Mutations in an antibody Fv against a chagasin domain protein

The antibody covers a surface made mostly of β-strands on the proteinase inhibitor I42 chagasin domain-containing protein from Actinomycetes. Its heavy chain lies along a glutamate-rich strand, its light chain rests where other strands meet loops, and both reach the same target arginine. All structures and binding effects here are computed rather than measured, and they may be mistaken.

Target sequence: MADYVIEHAAAEVELETKPGETVLVVLEENATTGFRWAVAVAEGPVETVSSEYSPSAPGRPGAGGSREICLRTTRSGAAHVRLELARSWSGEIVDTMQITLRVS

Starting Fv: VH: QVQLQQSGADLVRPGASVKLSCTASGFNIKNYFMHWVKQRPEQGLEWIGRIIPRQGSTKYAPKFQDKATLTADTSSNTAYLQLSSLTSEDTAVYYCGRSLDLKSWGQGTTLTVSS VL: DIVMTQSQKLMSTSVGDRVSITCKASQIDGNFVAWYQQKPGQSPKPLIYLASNRYTGVPDRFTGSGSGTDFTLTINNVQSDDLADYFCLQYFTDPLTFGAGTKLELK

Co-folded model of the target and the binder:
Amino acid sequence: MADYVIEHAAAEVELETKPGETVLVVLEENATTGFRWAVAVAEGPVETVSSEYSPSAPGRPGAGGSREICLRTTRSGAAHVRLELARSWSGEIVDTMQITLRVS
Amino acid sequence: QVQLQQSGADLVRPGASVKLSCTASGFNIKNYFMHWVKQRPEQGLEWIGRIIPRQGSTKYAPKFQDKATLTADTSSNTAYLQLSSLTSEDTAVYYCGRSLDLKSWGQGTTLTVSS
Amino acid sequence: DIVMTQSQKLMSTSVGDRVSITCKASQIDGNFVAWYQQKPGQSPKPLIYLASNRYTGVPDRFTGSGSGTDFTLTINNVQSDDLADYFCLQYFTDPLTFGAGTKLELK
């Protein structure tokens, strides 16, 4: 159970956490396109705990699902994470999300 | 186009309170740290504090703990700085800023406290 | 609180020179340092974040560097438009703290 949940409704989100707390980032991803959300940059006391994909609802073949990336802050300070929706073989980036954390 | 539009210059008497405003366009303040910074010619830039409208969280520099109150109204996309018990030491230019790294600044509001 | 020290208050230069402005943090764990340019009557203009990254629209003659507690803003090929005050900021911990500034002027 994550302490915070954020969705990709905005390109940038900034929040405050306490050390050890988790942030679940929920992102739209269509596995059939070859584009995948991944952590491209992580600065400061933050780590990736997991990345899990959930397919779309039944009855909608080819529709996108969701990617859930869980981050954990480790100690006081500032952290910055950039997520990119990219295709691994081309490096093409079609979407980004930036997350800034104050850990206190 | 990111912009922070601050309220106009104000002249107030000692002992009064004032509320300065900072209206954002081109982004939603709910997603960002919103800061206030004081500048006096001989004292440089001093961070007053910040508000995180999404979380309702505020933090103040120790010297402003009993002077400043930060609020935000997400429906009007506006951040506010209230200063109480004004003295001549509060005469300054006040800036609002966006993001932890202060990557956008308002144009500043000049406050003059004079008897 | 983290103290940001800019040891040079005033620096004299000529157009075309290379100038380095320094900022020392009393303590910091990471490169959460930013630089700003300010001209009289104007708000600060953001130049650099995370010690070395230029904001969009900042000319590449402005470069940031640093490691540990020592951070530097370098201006290559100084132009008359670069004459201003320059401030560093640490945003690693609250309270955010600024350097006292370095004024760059013509010889």

Numbering is sequential along each chain and follows no antibody scheme. Antibody residues are marked heavy or light, and the rest belong to the target. Each design is made from and compared with the parent, the best design so far.

Design 1. Light Phe92→Asp, in CDR-L3, is predicted to have a neutral influence on binding. The phenylalanine rests against target Gly77, while its backbone hydrogen-bonds to target Ala78 and Arg102. Aspartate gives up the packing but keeps the hydrogen bonds, which suggests that the main chain matters more here than the ring. The starting Fv remains the parent.

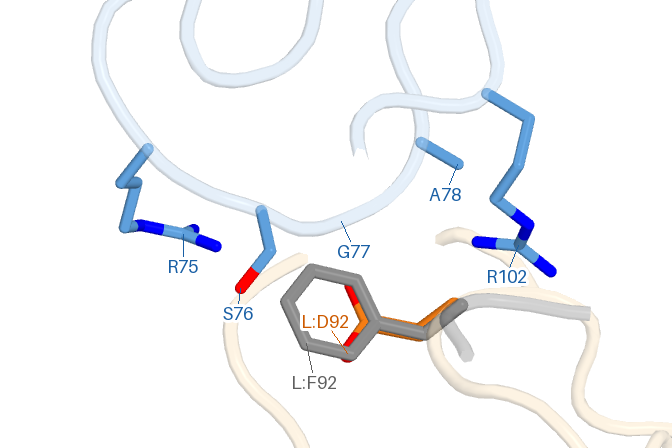
Light Phe92→Asp, with the old side chain in gray, the new one in orange, and target Arg75 to Ala78 and Arg102 in blue. Throughout, dashed lines are the polar contacts of just the one model drawn; a bond that most other predictions lack is treated as absent in the text.

Design 2. In the heavy Arg50→Glu variant, the modelled hold on the target is about the same. This CDR-H2 arginine forms a salt bridge with target Glu16, whereas glutamate forms one with target Arg102. With partners of both signs in reach, reversing the charge seems to trade one ion pair for another. The mutation is not kept.

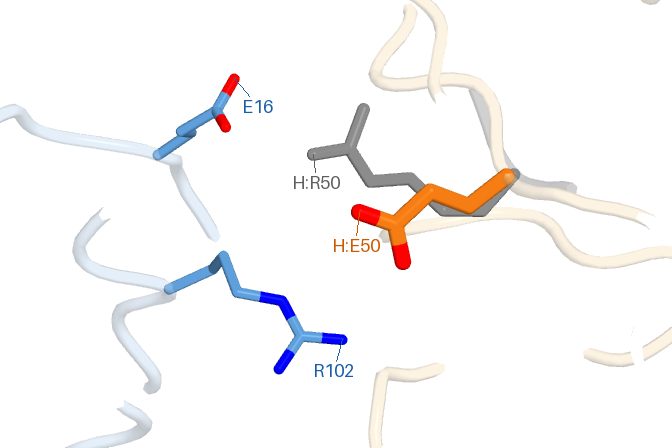
Heavy Arg50→Glu with target Glu16 and Arg102.

Design 3. With heavy Phe33→Trp/light Thr93→Gln, affinity is expected to fall sharply. Heavy Phe33, in CDR-H1, lies against target Glu14, Leu15 and Arg102, and its backbone hydrogen-bonds to Glu14. Tryptophan loses that bond and the Leu15 contact. Light residue 93, in CDR-L3, only grazes Arg102 in either form. A poor fit of the larger ring is the likelier cause, although the two mutations are not tested apart. Neither is kept.

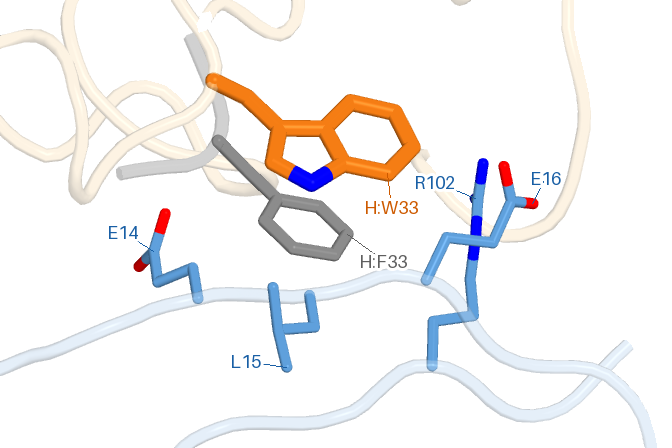
Heavy Phe33→Trp with target Glu14, Leu15, Glu16 and Arg102.

Design 4. Modelling heavy Ser99→Gly suggests better binding. The CDR-H3 serine hydrogen-bonds to target Glu14. Glycine has little contact with that glutamate, but the backbone of neighbouring heavy Leu100 now bonds to it. Removing the side chain may give the loop the room or flexibility to bring its main chain up to the carboxylate. This design becomes the parent.

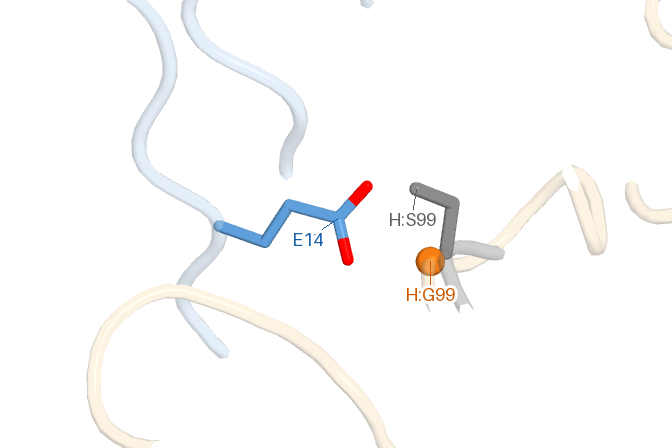
Heavy Ser99→Gly with target Glu14.

Design 5. For heavy Arg54→Ser/light Tyr91→Phe, the computed verdict is neutral. Heavy Arg54, in CDR-H2, only brushes target Val13 and Leu15, and serine makes no lasting contact. Light residue 91, in CDR-L3, bonds to target Arg102 through its backbone, with or without the ring hydroxyl. Light Leu50 also loses contact with target Glu43. Neither removed group appears to contribute much, and the parent stays.

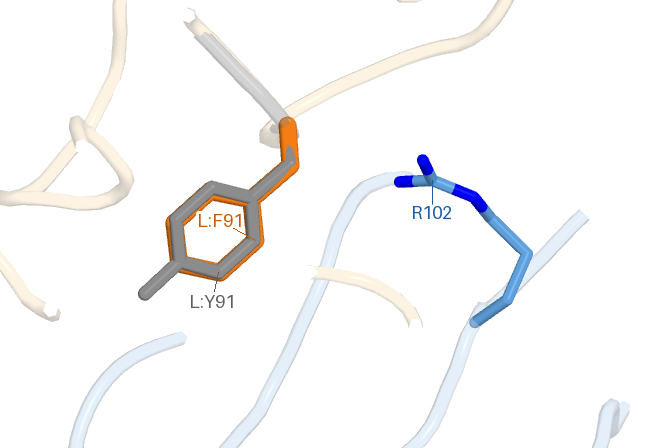
Light Tyr91→Phe with target Arg102.

Design 6. Heavy Ile52→Leu/light Asp29→Val is predicted to favor binding. In CDR-H2, isoleucine packs against target Glu16 alone, while leucine, which branches farther from the backbone, spans Glu14, Leu15 and Glu16. In CDR-L1, valine gives up a salt bridge to target Arg75 and finds no steady partner. Elsewhere, light Phe92 gains packing against target Ala78, light Leu50 leaves target Glu43, and heavy Arg50 comes near the like-charged target Arg102. Broader packing along the strand could explain the gain, but neither mutation is isolated. Both join heavy Gly99 in the new parent.

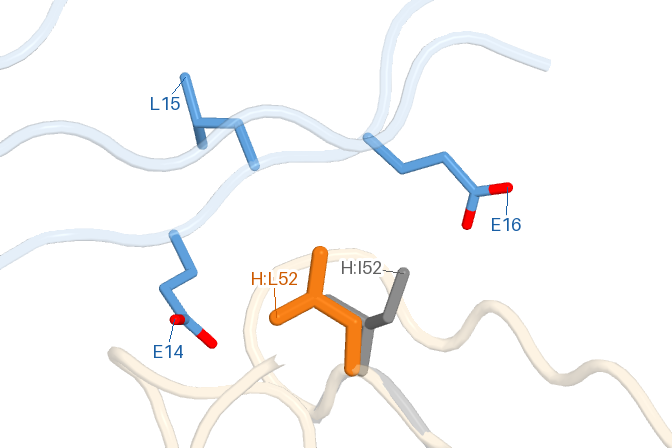
Heavy Ile52→Leu with target Glu14, Leu15 and Glu16.

Design 7. In the heavy Tyr32→Phe/light Phe92→Asp variant, the predicted hold is essentially unchanged. The CDR-H1 ring loses its hydrogen bond to target Glu12 but still lies against Glu12 and Glu14. Light Asp92 again keeps its backbone bonds while shedding packing, now against target Gly77 and Ala78. Light Leu50 regains target Glu43, and heavy Arg50 loses its bridge to target Glu16. The tyrosine hydroxyl looks dispensable, and the parent stays.

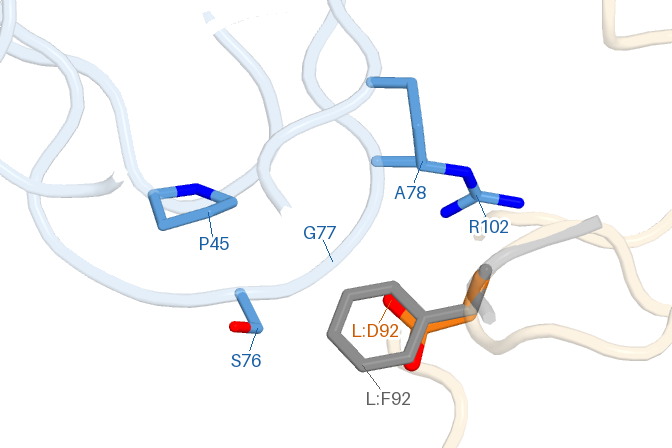
Light Phe92→Asp with target Pro45, Ser76, Gly77, Ala78 and Arg102.

Design 8. With heavy Leu52→Arg/light Leu50→Glu, affinity is expected to decrease. Arginine hydrogen-bonds to the backbone of target Glu14, but its packing is limited to Leu15, and heavy Gln55 stops packing against Glu16. In CDR-L2, the glutamate keeps contact with target His80 and adds a hydrogen bond to it. The new polar bonds may not repay the lost packing and the cost of taking charges out of water, though either mutation could be responsible. Both are dropped.

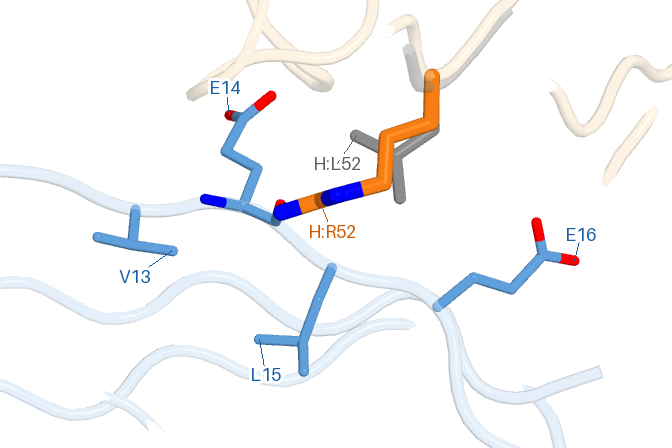
Heavy Leu52→Arg with target Val13, Glu14, Leu15 and Glu16.

Design 9. Modelling heavy Arg50→Lys suggests unchanged binding. Lysine loses the salt bridge to target Glu16 and remains near the positive charge of target Arg102. Together with design 2, this implies that the bridge brings little net benefit. The parent keeps its arginine.

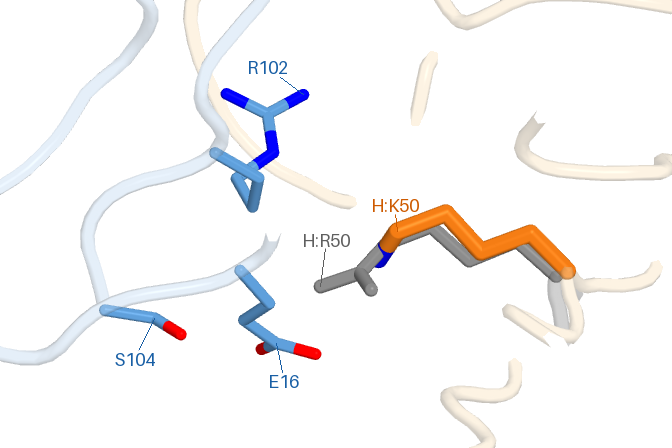
Heavy Arg50→Lys with target Glu16, Arg102 and Ser104.

Design 10. For heavy Gly99→Ile, the computed verdict is strongly destabilizing for binding. Glycine lightly touches target Glu14, whereas isoleucine makes no steady contact, and the surrounding interface shifts. Heavy Asn31 loses its backbone bond to Glu14, heavy Leu52 its packing there, and heavy Tyr32 its packing against target Glu12, which the like-charged heavy Asp101 now approaches. New contacts from heavy Arg50 and Arg54 do not compensate. A bulky, β-branched residue probably disturbs how the heavy loops sit on the strand. Glycine stays.

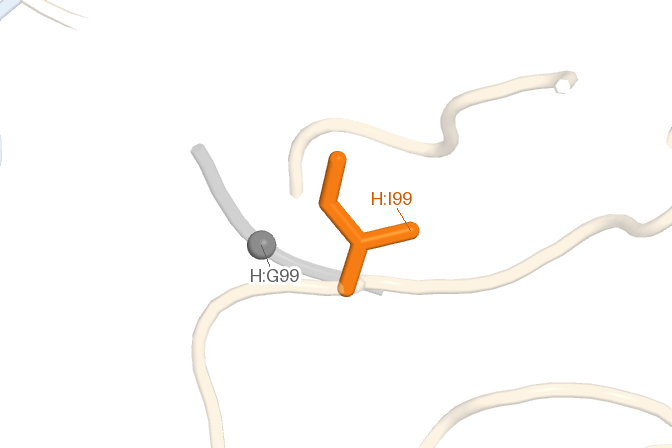
Heavy Gly99→Ile, with the parent laid onto the new pose and no target residue close enough to be drawn.

Design 11. Heavy Ser57→Asn/light Asp94→Ser is predicted to disfavor binding. In CDR-H2, asparagine preserves the serine's hydrogen bond to target Glu16. In CDR-L3, the salt bridge from light Asp94 to target Arg102 gives way to a faint contact. Heavy Phe33 also loses packing against Glu16, and heavy Leu52 against Glu14. The missing ion pair is the more obvious suspect, but this design alone cannot establish that. The parent is retained.

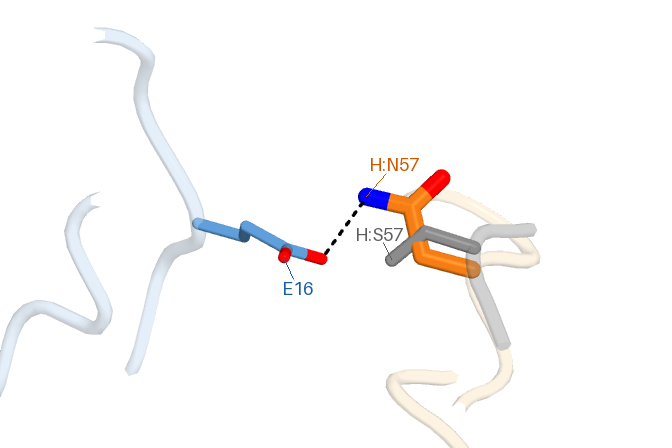
Heavy Ser57→Asn with target Glu16.

Design 12. In the light Phe32→Arg/light Asp94→Tyr variant, the predicted hold is far weaker. In the parent, the CDR-L1 phenylalanine covers target Glu43, Gly44, Ala78 and Ala79, and the aspartate pairs with target Arg102. The variant cannot be placed reliably on the target, so its contacts are unknown. Replacing both residues may remove too much of the light chain's support. Neither mutation is kept.

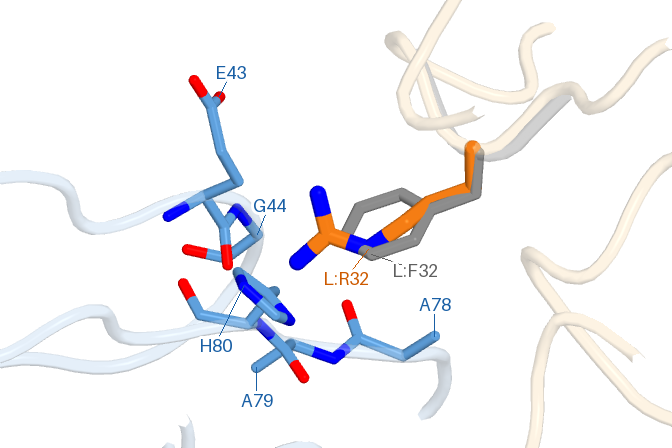
Light Phe32→Arg, laid onto the parent's pose, with target Glu43, Gly44, Ala78, Ala79 and His80.

Design 13. With heavy Leu52→Phe, affinity is expected to stay put. The ring keeps the leucine's contacts with target Glu14 and Leu15 but not Glu16. Heavy Asn31 loses its backbone bond to Glu14 and heavy Tyr32 its packing against Glu12, while heavy Arg50 settles against target Arg102 and light Phe32 against target His80. Gains and losses appear to cancel, and leucine stays.

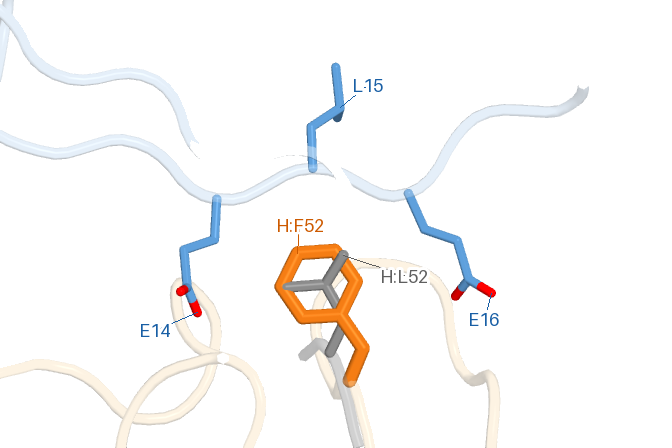
Heavy Leu52→Phe with target Glu14, Leu15 and Glu16.

Design 14. Modelling heavy Ser57→Glu suggests much the same binding. The serine's hydrogen bond to target Glu16 is replaced by a close approach of two negative charges. That would ordinarily carry a cost, so the contacts do not explain the result. The parent is unchanged.

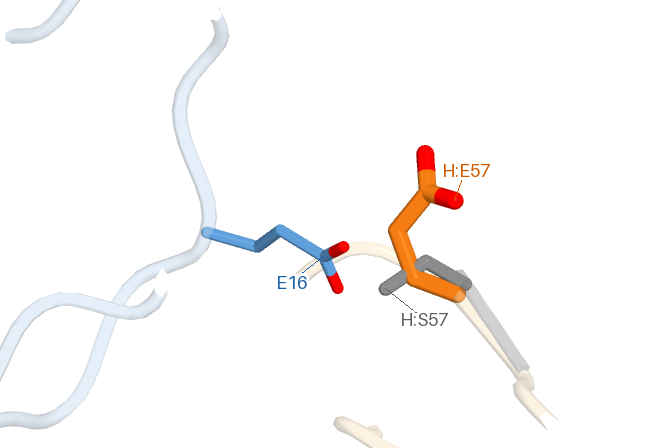
Heavy Ser57→Glu with target Glu16.

Design 15. For heavy Phe33→Ile/light Leu50→Tyr, the prediction is a large loss of binding. Isoleucine keeps the backbone bond to target Glu14 but none of the ring's packing against Glu14, Leu15, Glu16 and Arg102. Tyrosine trades the leucine's contact with target His80 for packing and a hydrogen bond at target Glu43, which light Asn31 and light Phe32 both release. Heavy Leu100 also loses Arg102. As in design 3, the loss of heavy Phe33 is a plausible cause, but the light mutation may contribute. Both are dropped.

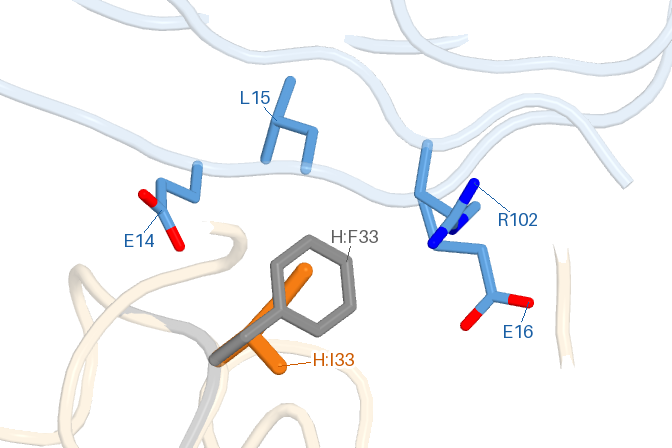
Heavy Phe33→Ile with target Glu14, Leu15, Glu16 and Arg102.

Design 16. Light Asp94→Ser alone is predicted to disfavor binding. Serine scarcely reaches target Arg102, so the salt bridge disappears, and heavy Leu52 again loses target Glu14. Heavy Arg50 no longer sits close to Arg102, but that relief is apparently not enough. This mutation is sufficient to account for the loss in design 11, and the parent stays.

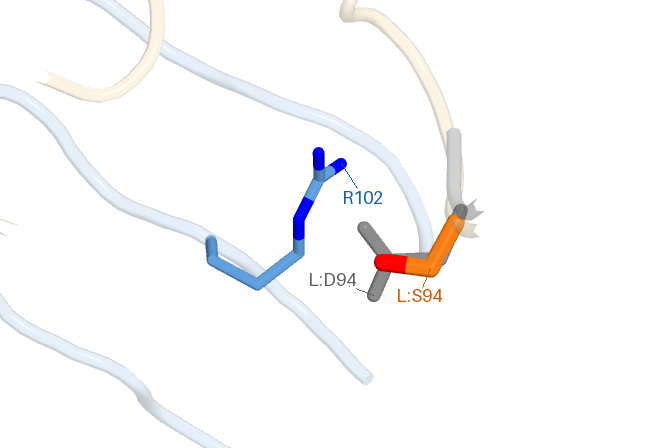
Light Asp94→Ser with target Arg102.

The best overall is design 6, which carries heavy Ile52→Leu/heavy Ser99→Gly/light Asp29→Val. It is predicted to bind far better than the starting Fv, and its interface is modelled with confidence.

Final Fv: VH: QVQLQQSGADLVRPGASVKLSCTASGFNIKNYFMHWVKQRPEQGLEWIGRILPRQGSTKYAPKFQDKATLTADTSSNTAYLQLSSLTSEDTAVYYCGRGLDLKSWGQGTTLTVSS VL: DIVMTQSQKLMSTSVGDRVSITCKASQIVGNFVAWYQQKPGQSPKPLIYLASNRYTGVPDRFTGSGSGTDFTLTINNVQSDDLADYFCLQYFTDPLTFGAGTKLELK

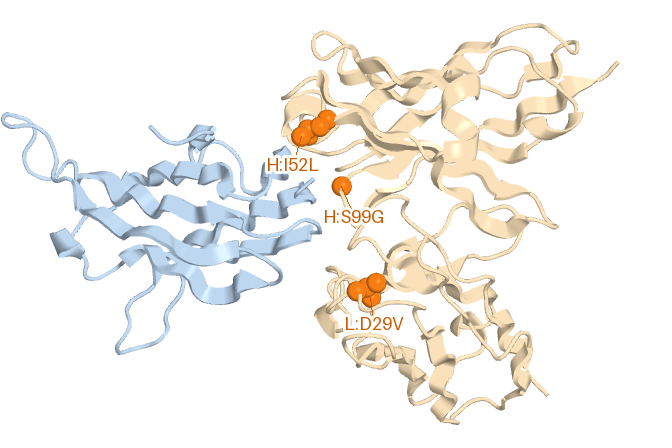
The final complex, with the target in pale blue, the antibody in pale orange, and side chains that differ from the start as orange spheres.

On this target, the predictions favor close packing and backbone hydrogen bonds along the strand from Glu12 to Glu16. Glycine is the best residue tried at heavy 99, probably because it lets the backbone of heavy Leu100 reach target Glu14. Phenylalanine at heavy 33 spans the strand and target Arg102, and both designs that replace it fare far worse, although each carries a second mutation. At heavy 52, the hydrophobic leucine and phenylalanine serve about equally. Heavy Arg98 and Lys103 pair with target Glu12, but their contribution is untested.

In the light chain, the predictions favor aspartate at position 94 to pair with target Arg102 and, less certainly, phenylalanine at position 32. Charge matters less at heavy 50 and 57, and light 91 and 92 keep their backbone bonds through the substitutions tried. The changes to avoid are bulk at heavy 99 and loss of the acid at light 94. On the weaker evidence of paired mutations, so are a larger or nonaromatic residue at heavy 33 and arginine at heavy 52 or light 32.